The target is a lipocalin-like domain-containing protein from Flavobacteriaceae: MKKQKYILIAVLAMLGSLVQSCSSDDDSGAPASDTYIRFTIDGTDYDFGNIITAESLSITFNGNNGETIQDVGDTRISIYLPLDIVVGNHNIEGGAFGGDYKVSFTSEPMGFDFDFAHDGSINVTSVTEDYVEGTFTATIMSESEETITLVDGEFKAMPIE

The starting design is a 77-residue minibinder: MSYLDSLPKRQRNIIRLIVKIIRERAGKFKIRSSSGEPLSAEQIEWVMLNEALELAKDMGITAKEFLEGYRELKKEQ

Predicted starting complex, target first:
Amino acid sequence: MKKQKYILIAVLAMLGSLVQSCSSDDDSGAPASDTYIRFTIDGTDYDFGNIITAESLSITFNGNNGETIQDVGDTRISIYLPLDIVVGNHNIEGGAFGGDYKVSFTSEPMGFDFDFAHDGSINVTSVTEDYVEGTFTATIMSESEETITLVDGEFKAMPIE
Amino acid sequence: MSYLDSLPKRQRNIIRLIVKIIRERAGKFKIRSSSGEPLSAEQIEWVMLNEALELAKDMGITAKEFLEGYRELKKEQ
């Protein structure tokens, strides 16, 4: 039952997106902003700036440890929110038909490659015209069954508009 | 034998379809950098793989299957 709903939505999104033109050029008049995704793994702190926001099927906030703003680095995180963001705490549920609130993680040094958290939460604390802010925790298992937990997660990112 | 040829026909066809869709959507994606600097092709690709992986999972393709198939198709270009 749930799988058919998601399959139908995915098919409709594929068909509906063929007619849209999208510009990656919407930085007119927008200053550089103080955006970040921060978290701790095993006592090591990560603080990614220059967060990239993308919107299509969902909203994603994307951070990496690249040395330049054009680099993707070797450690990357994406926070997924539904298009209709609701302030409050939301559980992360794994699997292909899990909830709309997700975290994915990539790290060459740690052996993670677009691995999705199977447990945790995203707490959206503020949604304004300028920023979406919140906290999170995420437990992620690699394909080699190594597990990490991202604790003390914080994010601040710009909405598309 | 290539990785895609080792998959069942259904999975292989779905992966090829998703890759085609994300390539055709490259100019239709809404992307915003908080720095105001233009994004590199690598950054755009990374962000668009998020949508591809969501589609793959909804269609019963694992992240590993999709990413390995994607990397193979990228080499053929």

The site spans several target strands and their neighboring loops. A short binder strand pairs with the backbone of target T53 and E55, and a loop leads from it into the binder's second helix, which lies across the target's sheet. The first and third helices add contacts of their own.

Every structure here is a model, and every verdict on binding comes from a prediction rather than a measurement. Each variant is made from, and compared with, the best design so far, called the parent sequence. Mutations are always in the binder.

## Variant 1: P38L

Q: What happens when leucine replaces the proline in the binder's connecting loop?

A: P38L is expected to hurt badly. The backbone of binder P38 hydrogen bonds to target Q70, whereas the leucine variant cannot be placed reliably on the target. Proline's rigidity may hold the loop in a useful shape.

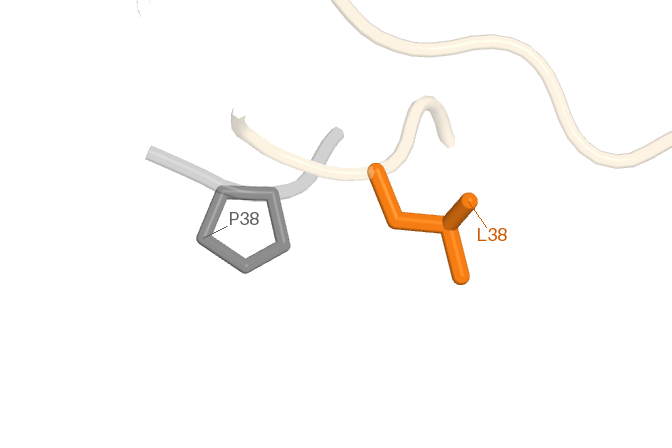
P38L, with the old side chain gray and the new one orange; target residues are blue in close-ups, but none is near enough to appear here. Each close-up shows one of several predicted models, with close polar atoms joined by dashes; the discussion ignores those that don't recur across predictions.

## Variant 2: E37D

Q: Does a shorter acid at loop position 37 matter?

A: E37D is expected to make little difference. Either side chain rests against target I69, so the extra carbon seems unnecessary. The binder shifts, gaining a contact with target I52 and losing a hydrogen bond to target I51. The parent sequence stays.

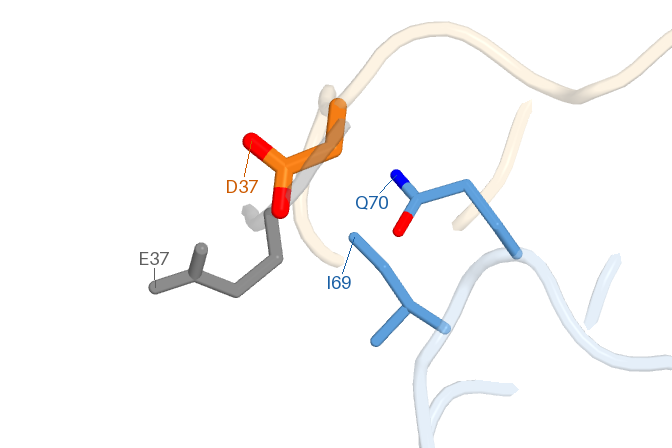
E37D beside target I69 and Q70.

## Variant 3: S34E and V47L

Q: What about glutamate in the loop and leucine in the second helix?

A: Together, S34E and V47L are expected to help greatly. Binder S34 pairs its backbone with target S33 and I51. Glutamate trades that pairing for hydrogen bonds to target S33 and the backbone of D34 and T35, while keeping a bond to the T35 side chain. A carboxylate can accept several such bonds, which may outweigh the nearby negative charge of target D34.

Binder L47 touches target A54 and N62, as valine does. As the pose shifts, binder K30 gains a salt bridge to target E55. Neither mutation can be credited alone, and both enter the new parent sequence.

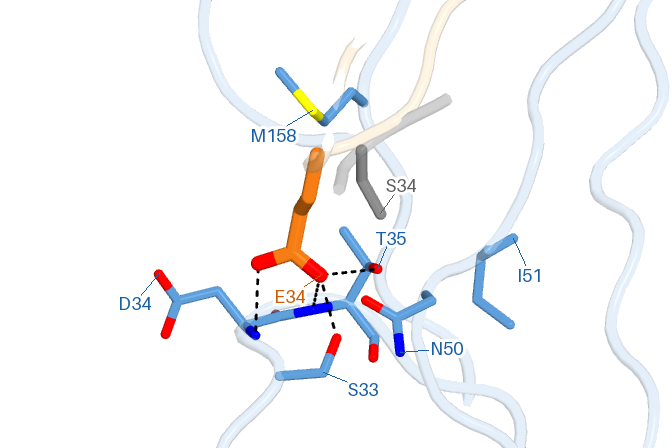
S34E among target S33, D34, T35, I51 and M158.

## Variant 4: E34P and A63E

Q: How does proline at 34 fare alongside glutamate in the third helix?

A: E34P with A63E is expected to hurt severely. Proline lies against target residues including I51, I52 and M158 but makes none of glutamate's hydrogen bonds. Binder A63 only grazes target F114, while E63 reaches target A96 and F97. The binder moves, separating its W46 from target F114, and the new contacts apparently fail to cover the losses.

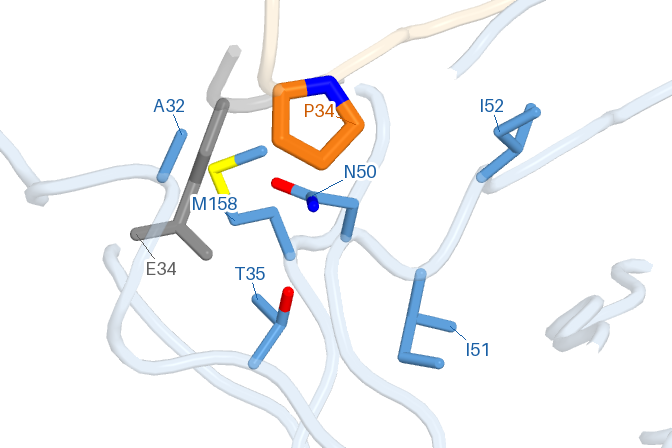
E34P near target A32, T35, I51, I52 and M158, with the old binder laid onto the new pose.

## Variant 5: E34A and L67Y

Q: What if position 34 becomes alanine and position 67 tyrosine?

A: The E34A and L67Y pair is expected to hurt a great deal. No dependable bound arrangement emerges. Alanine cannot reproduce glutamate's side-chain bonds to target S33 and T35, and tyrosine may fit poorly where the binder's third helix meets target F114. Either mutation could be responsible.

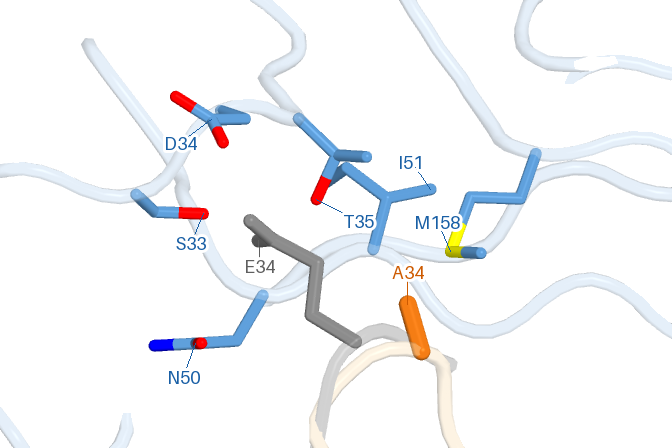
E34A laid onto the earlier design's pose, near target S33, D34 and T35.

## Variant 6: L49F

Q: What does an aromatic ring do at position 49 of the second helix?

A: L49F is expected to hurt sharply. Both residues touch target F114, but with phenylalanine the binder shifts. It gains hydrogen bonds to target S56 while losing one to target S58 and a contact with target F116. The larger ring may push the helix out of its preferred seat.

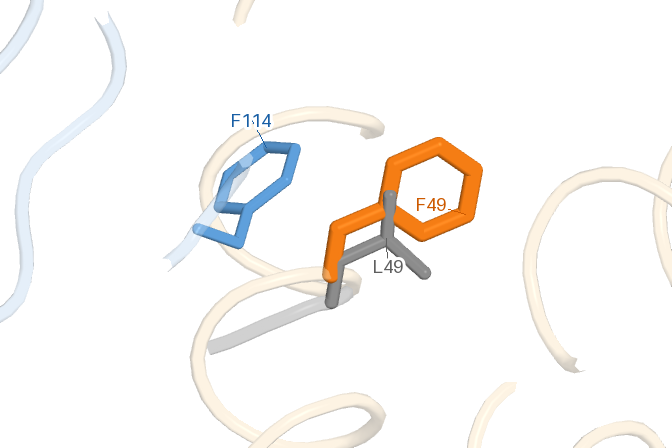
L49F against target F114.

## Variant 7: L67M

Q: How does methionine compare with leucine at position 67?

A: L67M is expected to hurt heavily. Binder L67 sits against target F114, and with methionine the model finds no convincing placement for the binder. Both side chains are hydrophobic, so leucine's branched, less flexible shape may be what matters.

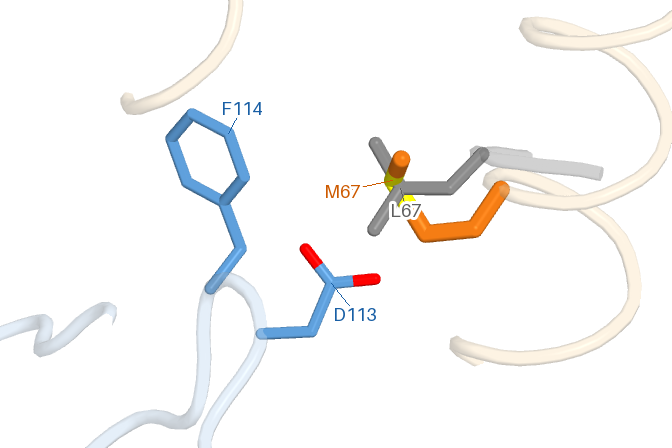
L67M laid onto the earlier design's pose, beside target D113 and F114.

## Variant 8: K30R and E51Q

Q: What follows from arginine in the strand and glutamine in the second helix?

A: K30R plus E51Q is expected to hurt greatly. Binder K30 holds target E55 through backbone pairing and a salt bridge, but in the shifted pose R30 has no lasting partner. Position 51 goes from leaning on target S56 and L57 to hydrogen bonding with the backbone of target L57 and S58. Loosening the strand is a plausible cost, though which mutation causes it is unclear.

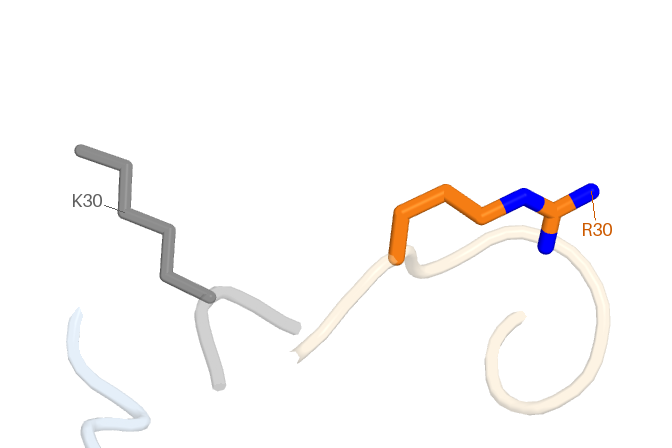
K30R with the old binder laid onto the new pose and no target residue close enough to draw.

## Variant 9: L39D and L67F

Q: What if two leucines become aspartate and phenylalanine?

A: Combined, L39D and L67F are expected to hurt badly. Binder loop residue 39 gives up its hydrophobic contact with target I52 and hydrogen bonds to target Q70. Binder F67 still meets target F114, but the pose changes and binder P38 loses its bond to target Q70. Both the new charge and the added bulk may contribute.

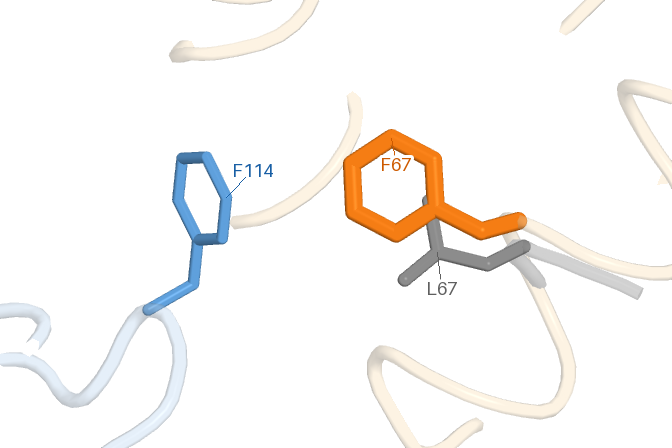
L67F beside target F114, with the old binder laid onto the new pose.

## Variant 10: R32Y

Q: How does the binder strand respond to tyrosine at 32?

A: R32Y is expected to hurt severely. Binder R32 pairs with the backbone of target T53, lies along target M158 and hydrogen bonds to the backbone of target P159. The tyrosine variant has no trustworthy docked structure. A stiff ring is probably a poor substitute for a long, flexible, positively charged chain here.

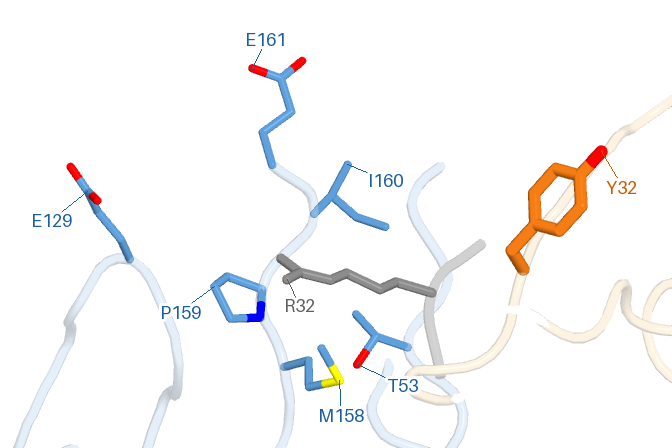
R32Y laid onto the earlier design's pose, near target T53, M158, P159 and I160.

## Variant 11: L53T

Q: What does a smaller, more polar residue do at position 53 of the second helix?

A: L53T is expected to help. Threonine keeps leucine's contacts with target F114 and F116. Elsewhere, binder R25 gains a hydrogen bond to target S56, binder I31 meets target A54, and the backbone of binder N50 bonds to target Y80. Less bulk may let the binder settle more closely. L53T joins the parent sequence.

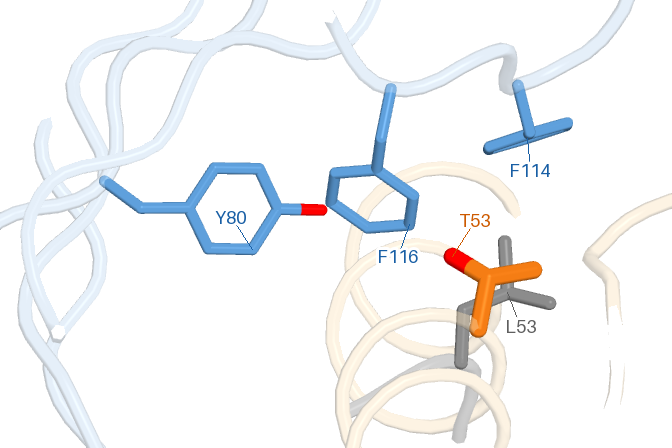
L53T with target Y80, F114 and F116.

## Variant 12: K30R and T53V

Q: What about valine at 53, paired with arginine at 30?

A: K30R with T53V is expected to hurt. Arginine preserves lysine's contacts this time. Valine keeps target F114 but loses F116, and hydrogen bonds to target Y80 and S58 disappear elsewhere. Valine resembles threonine in size, so the hydroxyl may matter, although the second mutation prevents a firm conclusion.

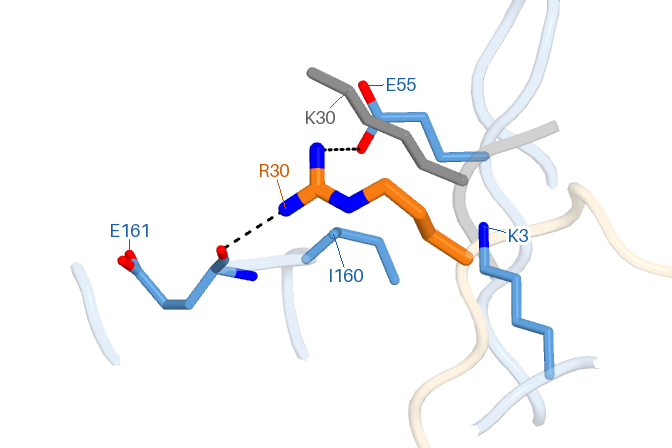
K30R near target K3, E55, I160 and E161.

## Variant 13: R25Q

Q: What happens with glutamine at position 25 in the first helix?

A: R25Q is expected to hurt. Arginine hydrogen bonds to target S56 and rests on target L57, while glutamine makes no consistent contact. It is probably too short to reach that loop, and a new contact between binder D58 and target F97 does not appear to compensate.

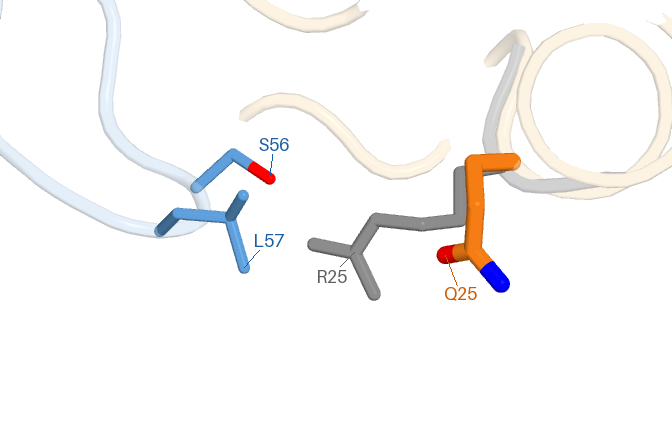
R25Q beside target S56 and L57.

## Variant 14: N50A

Q: What comes of trimming position 50 in the second helix to alanine?

A: N50A is expected to leave binding about the same. Asparagine's side-chain hydrogen bonds to target N62, S78 and Y80 vanish, while the backbone bond to target Y80 remains. The lost bonds may only repay the cost of taking polar groups out of water. The parent sequence keeps asparagine.

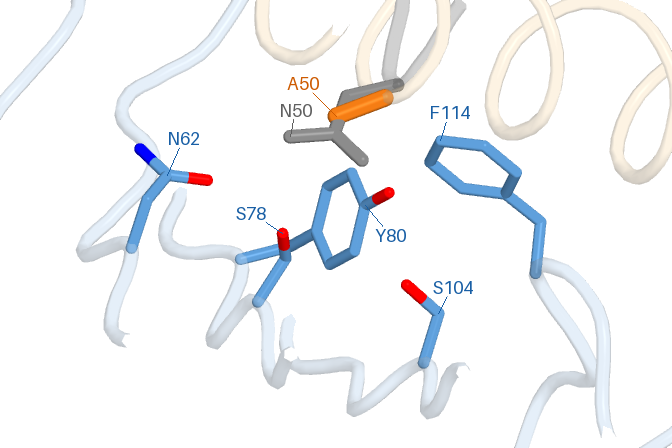
N50A among target N62, S78, Y80, S104 and F114.

## Variant 15: E42K

Q: Does reversing a charge near the start of the second helix matter?

A: E42K is expected neither to help nor to hurt. Both residues touch target V72, presumably through their hydrocarbon stems, which would make charge unimportant. The salt bridge from binder K64 to target E143 also goes, without evident cost. The mutation is not kept.

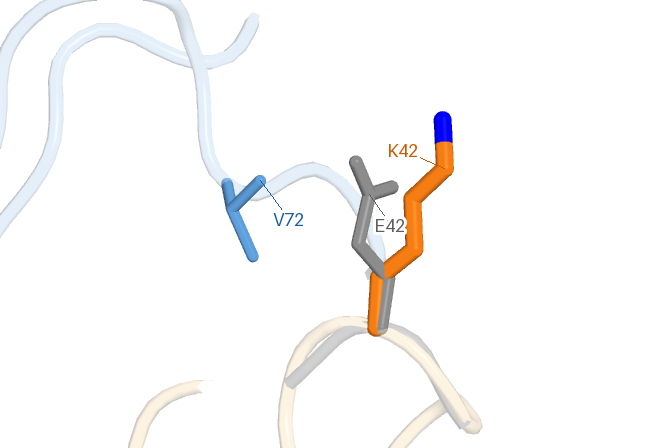
E42K next to target V72.

## Variant 16: K30R and K64R

Q: What if lysines in the strand and third helix both become arginine?

A: Little change is expected from K30R with K64R. Binder R30 retains its hold on target E55 and adds a bond to the backbone of target E161. Binder R64 keeps the salt bridge to target E143 and adds links to target D115 and G111. These extra contacts do not explain the flat result, and the parent sequence stands.

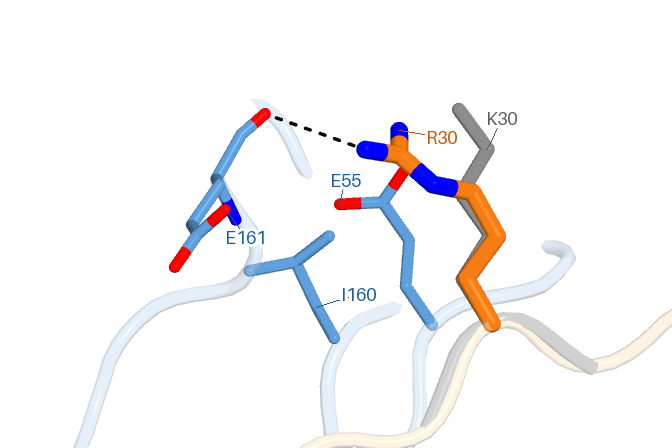
K30R with target E55, I160 and E161.

## Variant 17: R32K and S40N

Q: How do lysine in the strand and asparagine in the loop fare?

A: R32K with S40N is expected to be roughly neutral. Lysine loses contact with target P159 and I160 but still pairs with target T53 and touches M158. Asparagine, like serine, bonds to the backbone of target Q70. The surviving contacts seem sufficient, though neither mutation is carried forward.

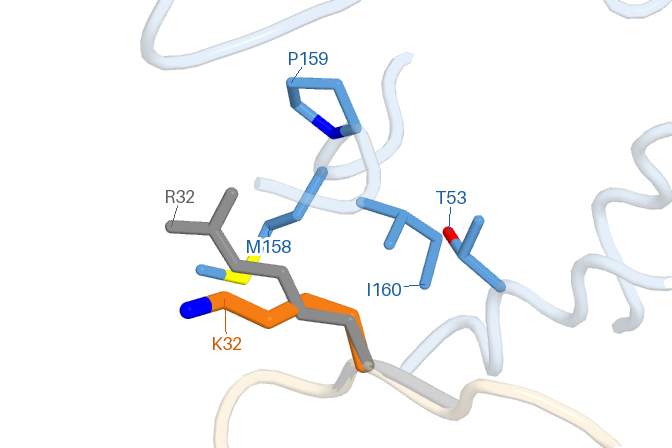
R32K near target T53, M158, P159 and I160, with the old binder laid onto the new pose.

## The final design

The best design is variant 11, which carries S34E, V47L and L53T: MSYLDSLPKRQRNIIRLIVKIIRERAGKFKIRSESGEPLSAEQIEWLMLNEATELAKDMGITAKEFLEGYRELKKEQ

Its interface is modelled with confidence, and it is predicted to bind far better than the starting design.

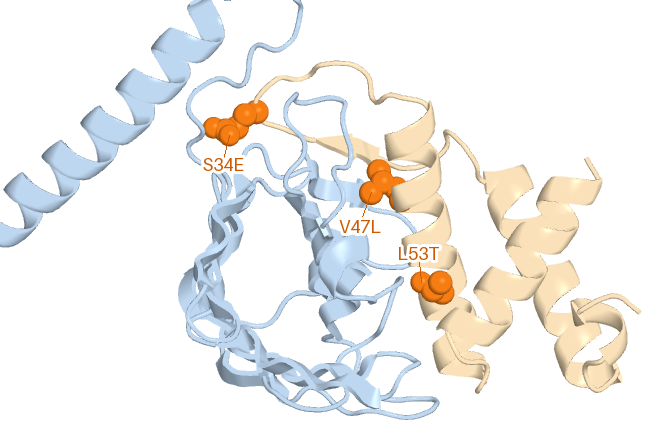
The final complex, with the target pale blue, the binder pale orange and side chains that differ from the start as orange spheres.

## What this target wants

The predictions favor a binder strand whose positions 30 and 32 pair with the backbone of target E55 and T53. Long, positively charged side chains suit both, and arginine at binder position 25 reaches target S56 and L57. In the binder's loop, the favored set is proline at 38, leucine at 39 and a hydrogen-bonding glutamate at 34, though the evidence for the last two comes from paired mutations.

On the target's sheet, the favored design rests its W46 and L47 around target N62. Binder L49, T53 and L67 gather around target F114, where the predictions prefer leucine at 49 and 67 and the smaller threonine at 53. Binder positions 37, 42 and 50 each tolerate the substitution tried.

The predictions argue against aromatic rings at binder positions 32 and 49, methionine and possibly aromatics at 67, glutamine at 25 and leucine at 38. Overall, they favor intact strand pairing and well-fitted side chains around target F114 over added bulk or extra polar contacts.